One phenylalanine stands out on this target: a large, greasy ring carried on a helix, where the middle of an antibody's binding surface can close over it. Lysines, an aspartate and polar loop residues surround it, so a binder here has to satisfy both oily and charged neighbors. The target is a SinR family protein from a termite gut metagenome, and the sequence shown may be only one of its domains.

Target sequence: MLYQIIYELKNSQKDYFAFFQALKTLGETNQFMNNAWFIFSSSSEKDIYDSLKKHLDDGDHIFVSLIEKRNNLQGWLASSSVEWLNKHR

The binder is an antibody Fv, a heavy-chain and a light-chain variable domain. Residues are numbered sequentially along each chain, not by an antibody scheme.

Starting binder: VH: EVQLLESGGGLVQPGGSLRLSCAASGFTFSDFLMAWVRQAPGKGLEWVSLLGSSTSKPYYADSVKGRFTISRDNSKNTLFLQMNRLRVEDTAVYFCVRDDLYSLDPDTLWGRGTLVTVSS VL: DIQMTQSPSTLSASVGDRVTMTCRASQTVSYFLAWYQQKPGKAPKLLIYQAYKLKSGIPSRFSGSGSGTEFTLTISSLQPDDVATYYCQQYLDLFTFGLGTKVEIK

The phenylalanine is Phe17 of the target. In the starting model, heavy-chain Leu33, Leu50 and Tyr102 packed against it. Heavy-chain Leu104 covered the loop from Leu9 to Ser12, along with Tyr16, while light-chain Phe32 rested on Phe20, Gln31 and Trp37. Every structure and every verdict on binding below was computed from modelled interfaces, not measured.

Each candidate was compared with the baseline, meaning the best design up to that point.

### Candidate 1: heavy-chain Asp100→Gly

Heavy-chain Asp100, in CDR-H3, made only slight contact with target Asp15. Glycine removed its side chain and its negative charge. The predicted effect on affinity was none, and the baseline stood. Gly100 had no steady contact with the target, and heavy-chain Leu50 lost its packing on Phe17 in the model. The likely reason for the small effect is that Asp100 contributed little, since two negative charges have no attraction to offer each other.

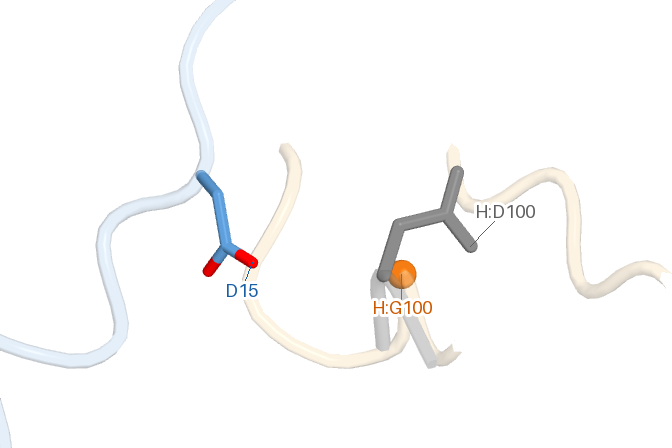
Heavy-chain Asp100→Gly near target Asp15, with the old side chain in gray, the new one in orange and the target in blue. Throughout, dashed lines are the polar contacts of just the one model drawn; the discussion ignores those that don't recur across predictions.

### Candidate 2: heavy-chain Leu104→Phe with light-chain Phe32→Thr

Heavy-chain Leu104, in CDR-H3, packed on target Leu9, Lys10, Asn11, Ser12 and Tyr16. Light-chain Phe32, in CDR-L1, packed on Phe20, Gln31 and Trp37. One replacement enlarged a hydrophobic side chain; the other exchanged an aromatic ring for a small polar group. The sequence containing both was predicted to bind the target more loosely, so neither was kept. The model did not place either new residue reliably. Loss of the Phe32 ring may have hurt, but the pair cannot be separated here.

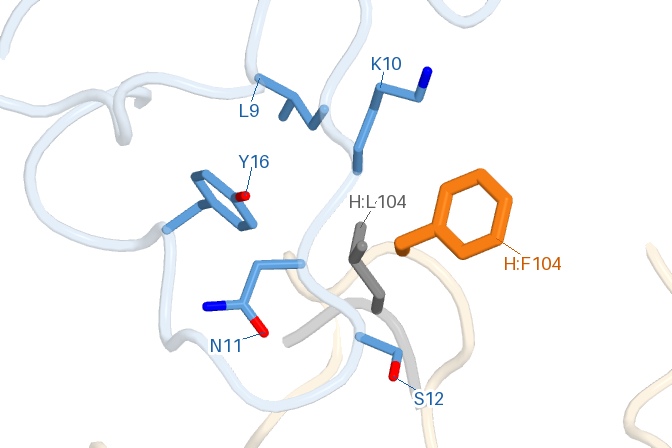
Heavy-chain Leu104→Phe beside target Leu9, Lys10, Asn11, Ser12 and Tyr16.

### Candidate 3: heavy-chain Leu104→Trp

This replacement took the same CDR-H3 leucine, with the same loop contacts, and put the largest aromatic side chain in its place. The binder was predicted to be looser than the baseline, which remained unchanged. Trp104 had no dependable placement, so its contacts cannot be read. Size is a plausible culprit: a site that fits leucine may not have room for tryptophan.

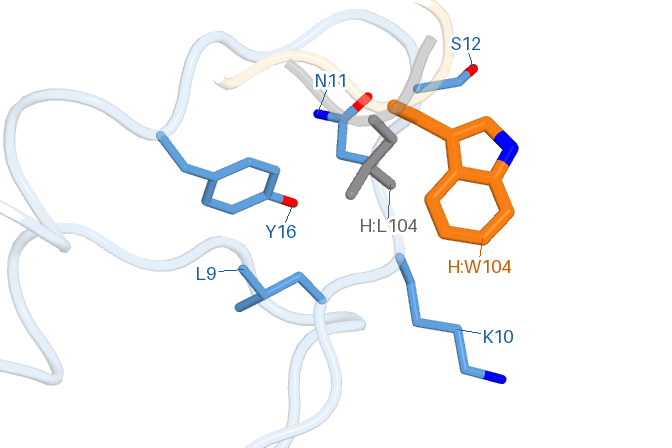
Heavy-chain Leu104→Trp, laid onto the earlier design's pose, with target Leu9, Lys10, Asn11, Ser12 and Tyr16.

### Candidate 4: light-chain Tyr31→Phe

Light-chain Tyr31, in CDR-L1, packed on target Asn34. Phenylalanine kept the ring but removed the hydroxyl. The expected effect on affinity was none, and tyrosine stayed in the baseline. The contact with Asn34 disappeared, and Phe31 only grazed Gln31. Neither ring seems to have found much to hold among these polar residues, which would explain why exchanging them mattered little.

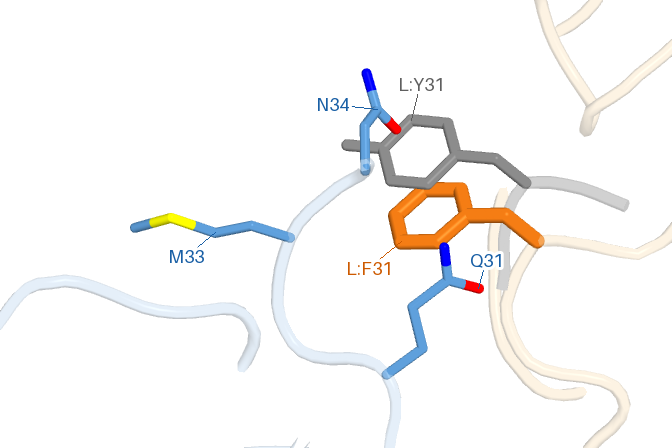
Light-chain Tyr31→Phe near target Gln31, Met33 and Asn34.

### Candidate 5: heavy-chain Ser54→Glu with heavy-chain Ser103→Arg

Heavy-chain Ser54, in CDR-H2, had no steady contact with the target. Heavy-chain Ser103, in CDR-H3, lightly touched Lys14, Asp15 and Tyr16. The sequence containing both replacements was predicted to bind the target much more tightly, and both were carried forward. Arg103 formed a salt bridge with Asp15, packed on it, and used its side chain to hydrogen-bond the backbone of Gln13. Glu54 still touched nothing steadily.

Elsewhere, heavy-chain Leu33 gained packing on Asp15 and light-chain Asp93 gained a salt bridge with Lys24, while light-chain Phe32 lost its packing on Gln31. The arginine's positive charge suits Asp15 and probably helped, though the two replacements were not tested apart.

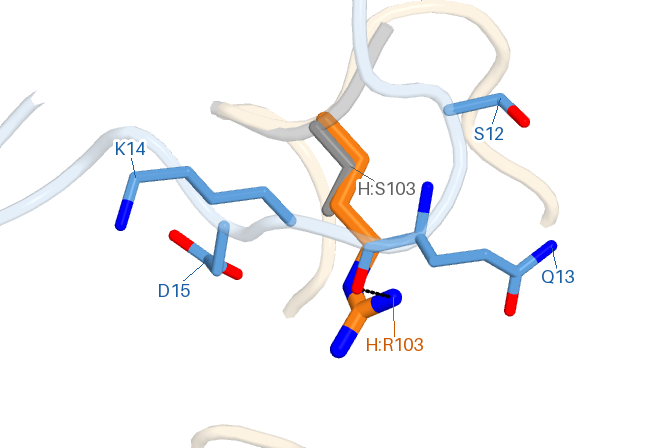
Heavy-chain Ser103→Arg beside target Ser12, Gln13, Lys14 and Asp15.

### Candidate 6: heavy-chain Tyr102→Met

Heavy-chain Tyr102, in CDR-H3, packed on target Tyr16, Phe17 and Phe20, and shared a backbone-to-backbone hydrogen bond with Tyr16. Methionine is hydrophobic too, but flexible and without a ring. The binder was predicted to be much looser than the baseline, so tyrosine was retained. The whole modelled pose changed: Met102 packed on Phe20, Lys24 and Trp37, and its backbone hydrogen-bonded Gln31. A likely reason is that methionine could not replace the aromatic packing that held the original arrangement.

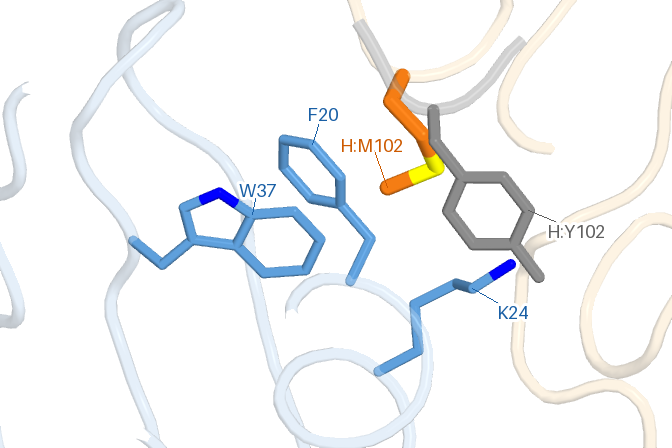
Heavy-chain Tyr102→Met near target Phe20, Lys24 and Trp37, with the old binder laid onto the new pose.

### Candidate 7: heavy-chain Leu50→Ile

Heavy-chain Leu50, in CDR-H2, packed on target Phe17. Isoleucine has the same number of atoms and is just as greasy, but it branches closer to the backbone. The predicted effect on affinity was strongly detrimental, and leucine stayed. Ile50 could not be placed with confidence. Since size and hydrophobicity barely changed, the different side-chain shape is the likeliest cause, though the model shows no contact that proves it.

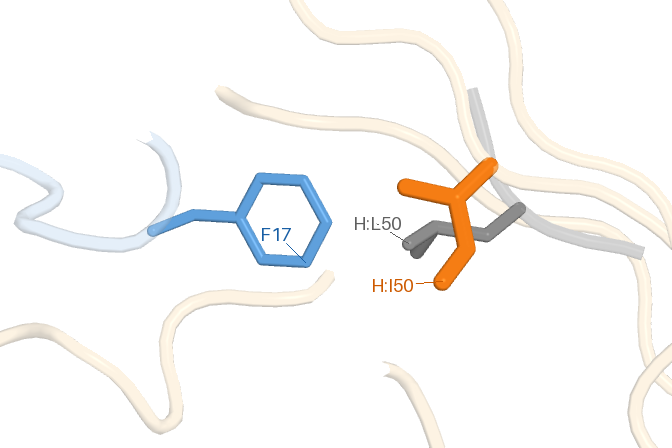
Heavy-chain Leu50→Ile facing target Phe17.

### Candidate 8: heavy-chain Leu104→Asp

Heavy-chain Leu104 still covered target Leu9, Lys10, Asn11, Ser12 and Tyr16. Aspartate is smaller and negatively charged. The sequence containing this replacement was predicted to bind the target far more loosely, and the baseline did not move. Asp104 had no trustworthy position in the model. The probable problem is a charged group where a hydrophobic one had been packing; nearby Lys10 did not rescue it.

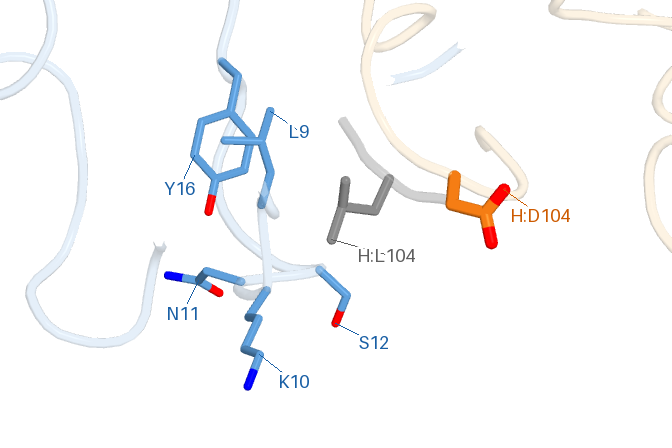
Heavy-chain Leu104→Asp with target Leu9, Lys10, Asn11, Ser12 and Tyr16.

### Candidate 9: light-chain Tyr31→Ser

Light-chain Tyr31 packed on target Asn34, as before. Serine gave up the ring but kept a hydroxyl on a much smaller side chain. The binder was predicted to be tighter than the baseline, so Ser31 was carried forward. It hydrogen-bonded Gln31 of the target, including through its own backbone. A small polar residue probably suits this polar patch better than a bulky ring.

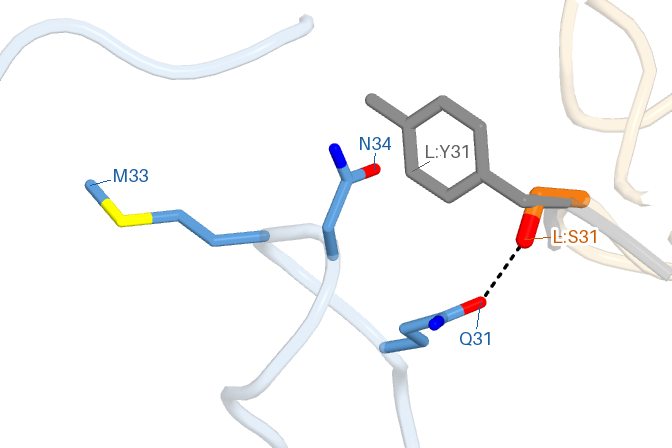
Light-chain Tyr31→Ser near target Gln31, Met33 and Asn34.

### Candidate 10: heavy-chain Tyr102→Gln with light-chain Ser30→Leu

Heavy-chain Tyr102 kept its packing on target Tyr16, Phe17 and Phe20 and its backbone bond with Tyr16. Light-chain Ser30, in CDR-L1, packed on Gln31. The combined effect on affinity was predicted to be severely detrimental, and neither replacement was adopted. Both new residues lacked a reliable placement. Glutamine has no ring to offer the target's aromatic residues, which may account for much of the loss, but leucine's share is unknown.

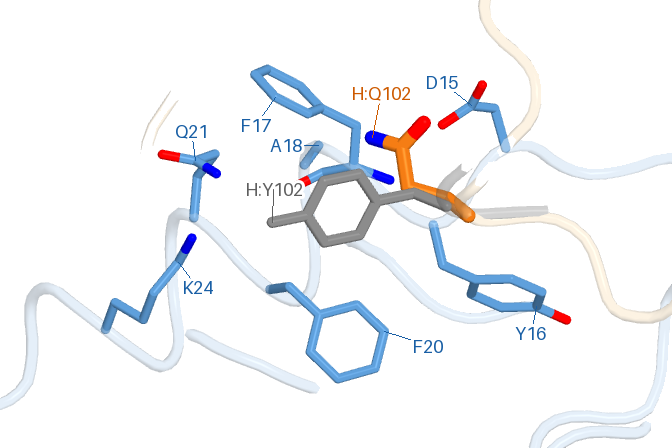
Heavy-chain Tyr102→Gln, laid onto the earlier design's pose, with target Asp15, Tyr16, Phe17, Ala18, Phe20, Gln21 and Lys24.

### Candidate 11: heavy-chain Tyr102→Trp

Here the same tyrosine, with the same contacts, gave way to a larger aromatic residue. The sequence containing Trp102 was predicted to bind the target far more loosely, and Tyr102 remained. Trp102 still packed on Phe17 and Phe20, but its contacts with Tyr16 were gone, as were light-chain Ser31's hydrogen bonds to Gln31. The extra bulk probably disturbed the surrounding fit, so an aromatic ring alone was not enough.

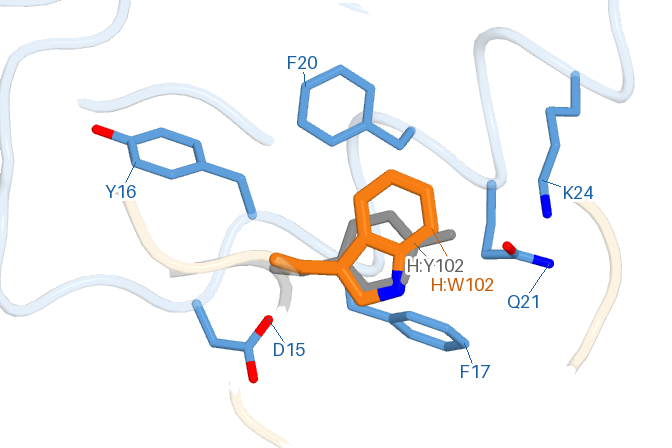
Heavy-chain Tyr102→Trp near target Asp15, Tyr16, Phe17, Phe20, Gln21 and Lys24.

### Candidate 12: heavy-chain Arg103→Gly with light-chain Tyr52→His

Heavy-chain Arg103 held target Asp15 by a salt bridge, packed on Lys14 and Asp15, and hydrogen-bonded the backbone of Gln13. Light-chain Tyr52, in CDR-L2, hydrogen-bonded and packed on Asn34. The binder was predicted to be much looser than the baseline, which kept both residues. Neither Gly103 nor His52 was placed with confidence. Glycine cannot form the salt bridge, a probable part of the loss, but the two effects were not isolated.

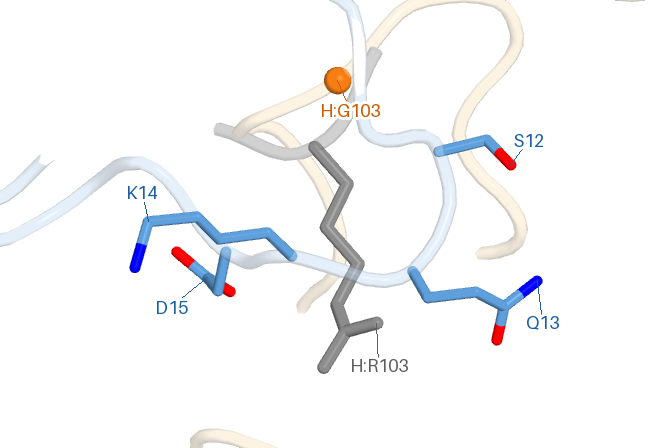
Heavy-chain Arg103→Gly, laid onto the earlier design's pose, with target Ser12, Gln13, Lys14 and Asp15.

### Candidate 13: heavy-chain Asp100→Gln

Heavy-chain Asp100 still made only slight contact with target Asp15. Glutamine removed the charge but remained polar and slightly longer. The predicted effect on affinity was detrimental, and aspartate stayed. Gln100 made no steady contact. The contacts do not explain the loss, as so little was there to lose.

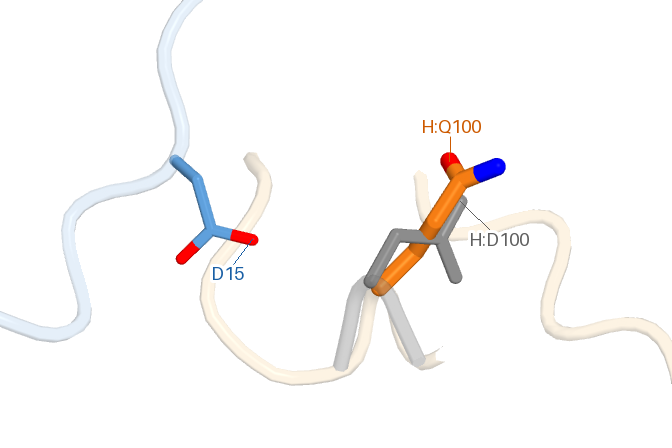
Heavy-chain Asp100→Gln near target Asp15.

### Candidate 14: heavy-chain Leu50→Ile

This replacement had appeared before; now it was made in a baseline that also carried light-chain Ser31. Leu50 again packed on target Phe17. The sequence containing Ile50 was predicted to bind the target far more loosely, and leucine was kept. Once more Ile50 had no reliable position. The repeat supports the inference that side-chain shape matters beside Phe17.

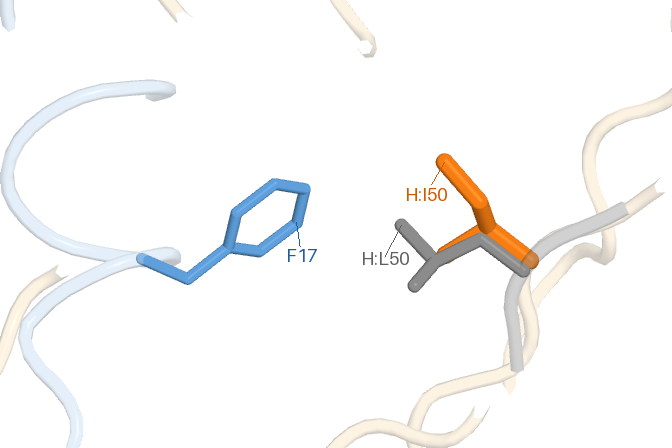
Heavy-chain Leu50→Ile, laid onto the earlier design's pose, facing target Phe17.

### Candidate 15: light-chain Leu92→Tyr

Light-chain Leu92, in CDR-L3, packed on target Lys24 and hydrogen-bonded it through its own backbone. The binder with tyrosine was predicted to be tighter than the baseline, and Tyr92 was carried forward. It kept both interactions with Lys24 and added packing on Trp37. The larger aromatic side chain probably helped by reaching that second ring.

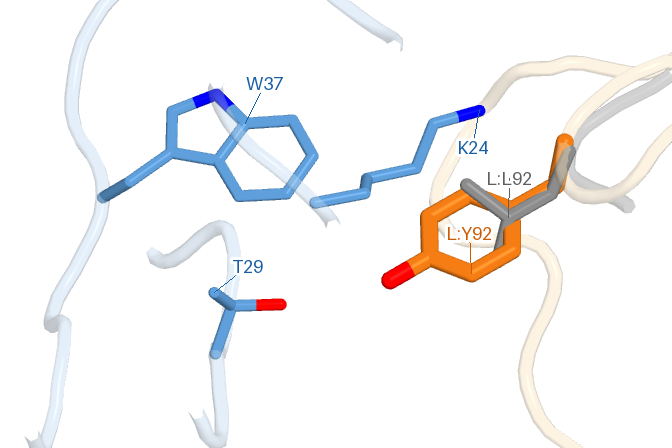
Light-chain Leu92→Tyr with target Lys24, Thr29 and Trp37.

### Candidate 16: heavy-chain Asp100→Trp with light-chain Tyr52→Asn

Heavy-chain Asp100 grazed target Asp15, and light-chain Tyr52 now only grazed Asn34. The combined effect on affinity was predicted to be detrimental, so both original residues stayed. Trp100 touched Asp15 just as lightly, and Asn52 had no steady contact. These small changes do not explain the loss or show which replacement caused it.

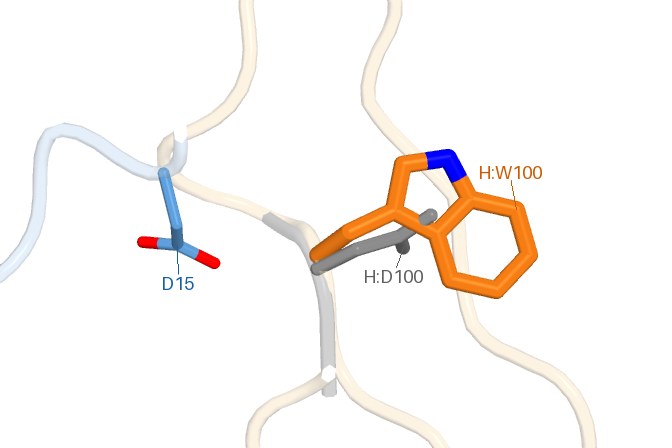
Heavy-chain Asp100→Trp near target Asp15.

### Candidate 17: light-chain Tyr92→Glu

Light-chain Tyr92 packed on target Lys24 and Trp37, with a backbone hydrogen bond to Lys24. Glutamate offered a negative charge to the lysine. The sequence containing it was nevertheless predicted to bind the target more loosely, and tyrosine remained. Glu92 did form a salt bridge with Lys24 and kept the backbone bond, but packing on Trp37 was lost. So were heavy-chain Leu33's packing on Asp15 and Tyr59's on Phe17. The new charge pair apparently did not repay the lost packing.

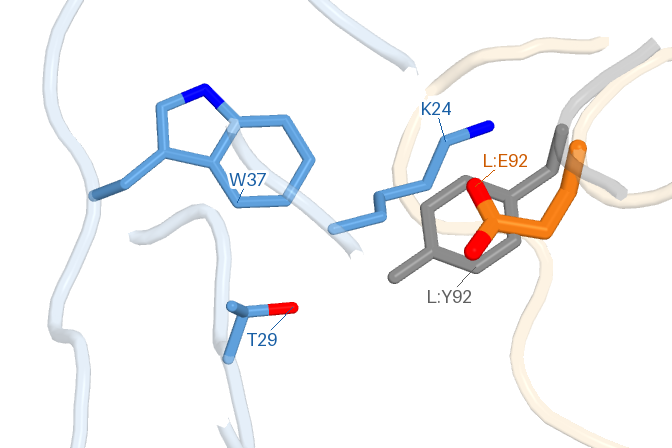
Light-chain Tyr92→Glu with target Lys24, Thr29 and Trp37.

### Candidate 18: light-chain Tyr52→Leu

Light-chain Tyr52 made slight contact with target Asn34. Leucine replaced its polar ring with a smaller hydrophobic side chain. The binder was predicted to be on par with the baseline, which was left as it was. Leu52 made no steady contact, and the likely explanation is that there was little interaction to lose.

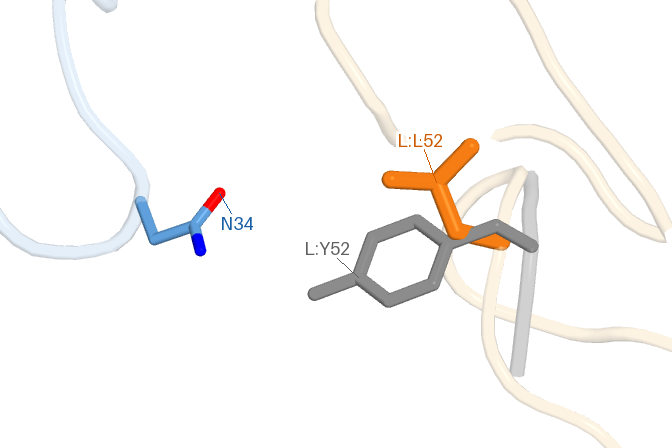
Light-chain Tyr52→Leu near target Asn34.

### The final design

The best design was the one reached with light-chain Tyr92. It differs from the start by heavy-chain Ser54→Glu and Ser103→Arg, and by light-chain Tyr31→Ser and Leu92→Tyr. It was predicted to bind far more tightly than the starting design.

Final binder: VH: EVQLLESGGGLVQPGGSLRLSCAASGFTFSDFLMAWVRQAPGKGLEWVSLLGSETSKPYYADSVKGRFTISRDNSKNTLFLQMNRLRVEDTAVYFCVRDDLYRLDPDTLWGRGTLVTVSS VL: DIQMTQSPSTLSASVGDRVTMTCRASQTVSSFLAWYQQKPGKAPKLLIYQAYKLKSGIPSRFSGSGSGTEFTLTISSLQPDDVATYYCQQYYDLFTFGLGTKVEIK

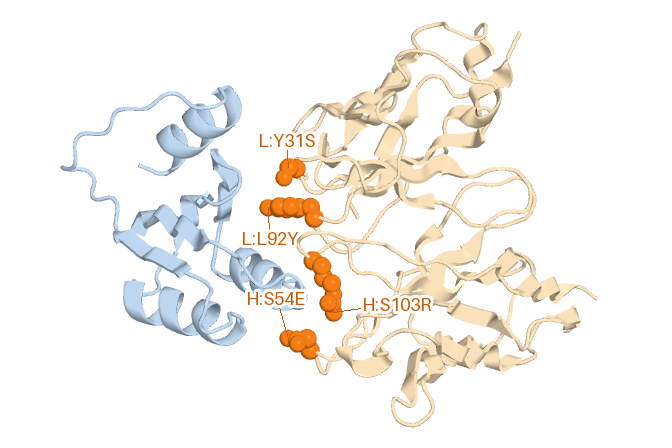
The whole final complex, with the target in pale blue, the binder in pale orange and the side chains that differ from the start as orange spheres.

### What this target wants from a binder

The predictions favor a hydrophobic, closely fitted center. Around target Phe17, heavy-chain position 50 wants leucine; even isoleucine was costly. Position 102 wants tyrosine, which also reaches Tyr16, Phe20 and Lys24. Methionine and tryptophan each failed there in the predictions, as did glutamine alongside a second change. Position 104 wants leucine over the Leu9 to Asn11 loop: tryptophan looked too large and aspartate was worse still.

At the edges, charge and polarity matter more. An arginine at heavy-chain position 103 is favored opposite Asp15, although it arrived with Glu54 and was removed only together with another change. Light-chain position 31 favors a small polar serine beside Gln31. Position 92 favors tyrosine, which serves Lys24 and Trp37 together; a charge aimed at the lysine alone was a poor trade.

Some positions offer less guidance. Light-chain Tyr52 could become leucine at no predicted cost. Heavy-chain Asp100 tolerated glycine but not glutamine, for reasons the contacts leave open. The predictions favor protecting the packed center first, then matching charge and polarity around it.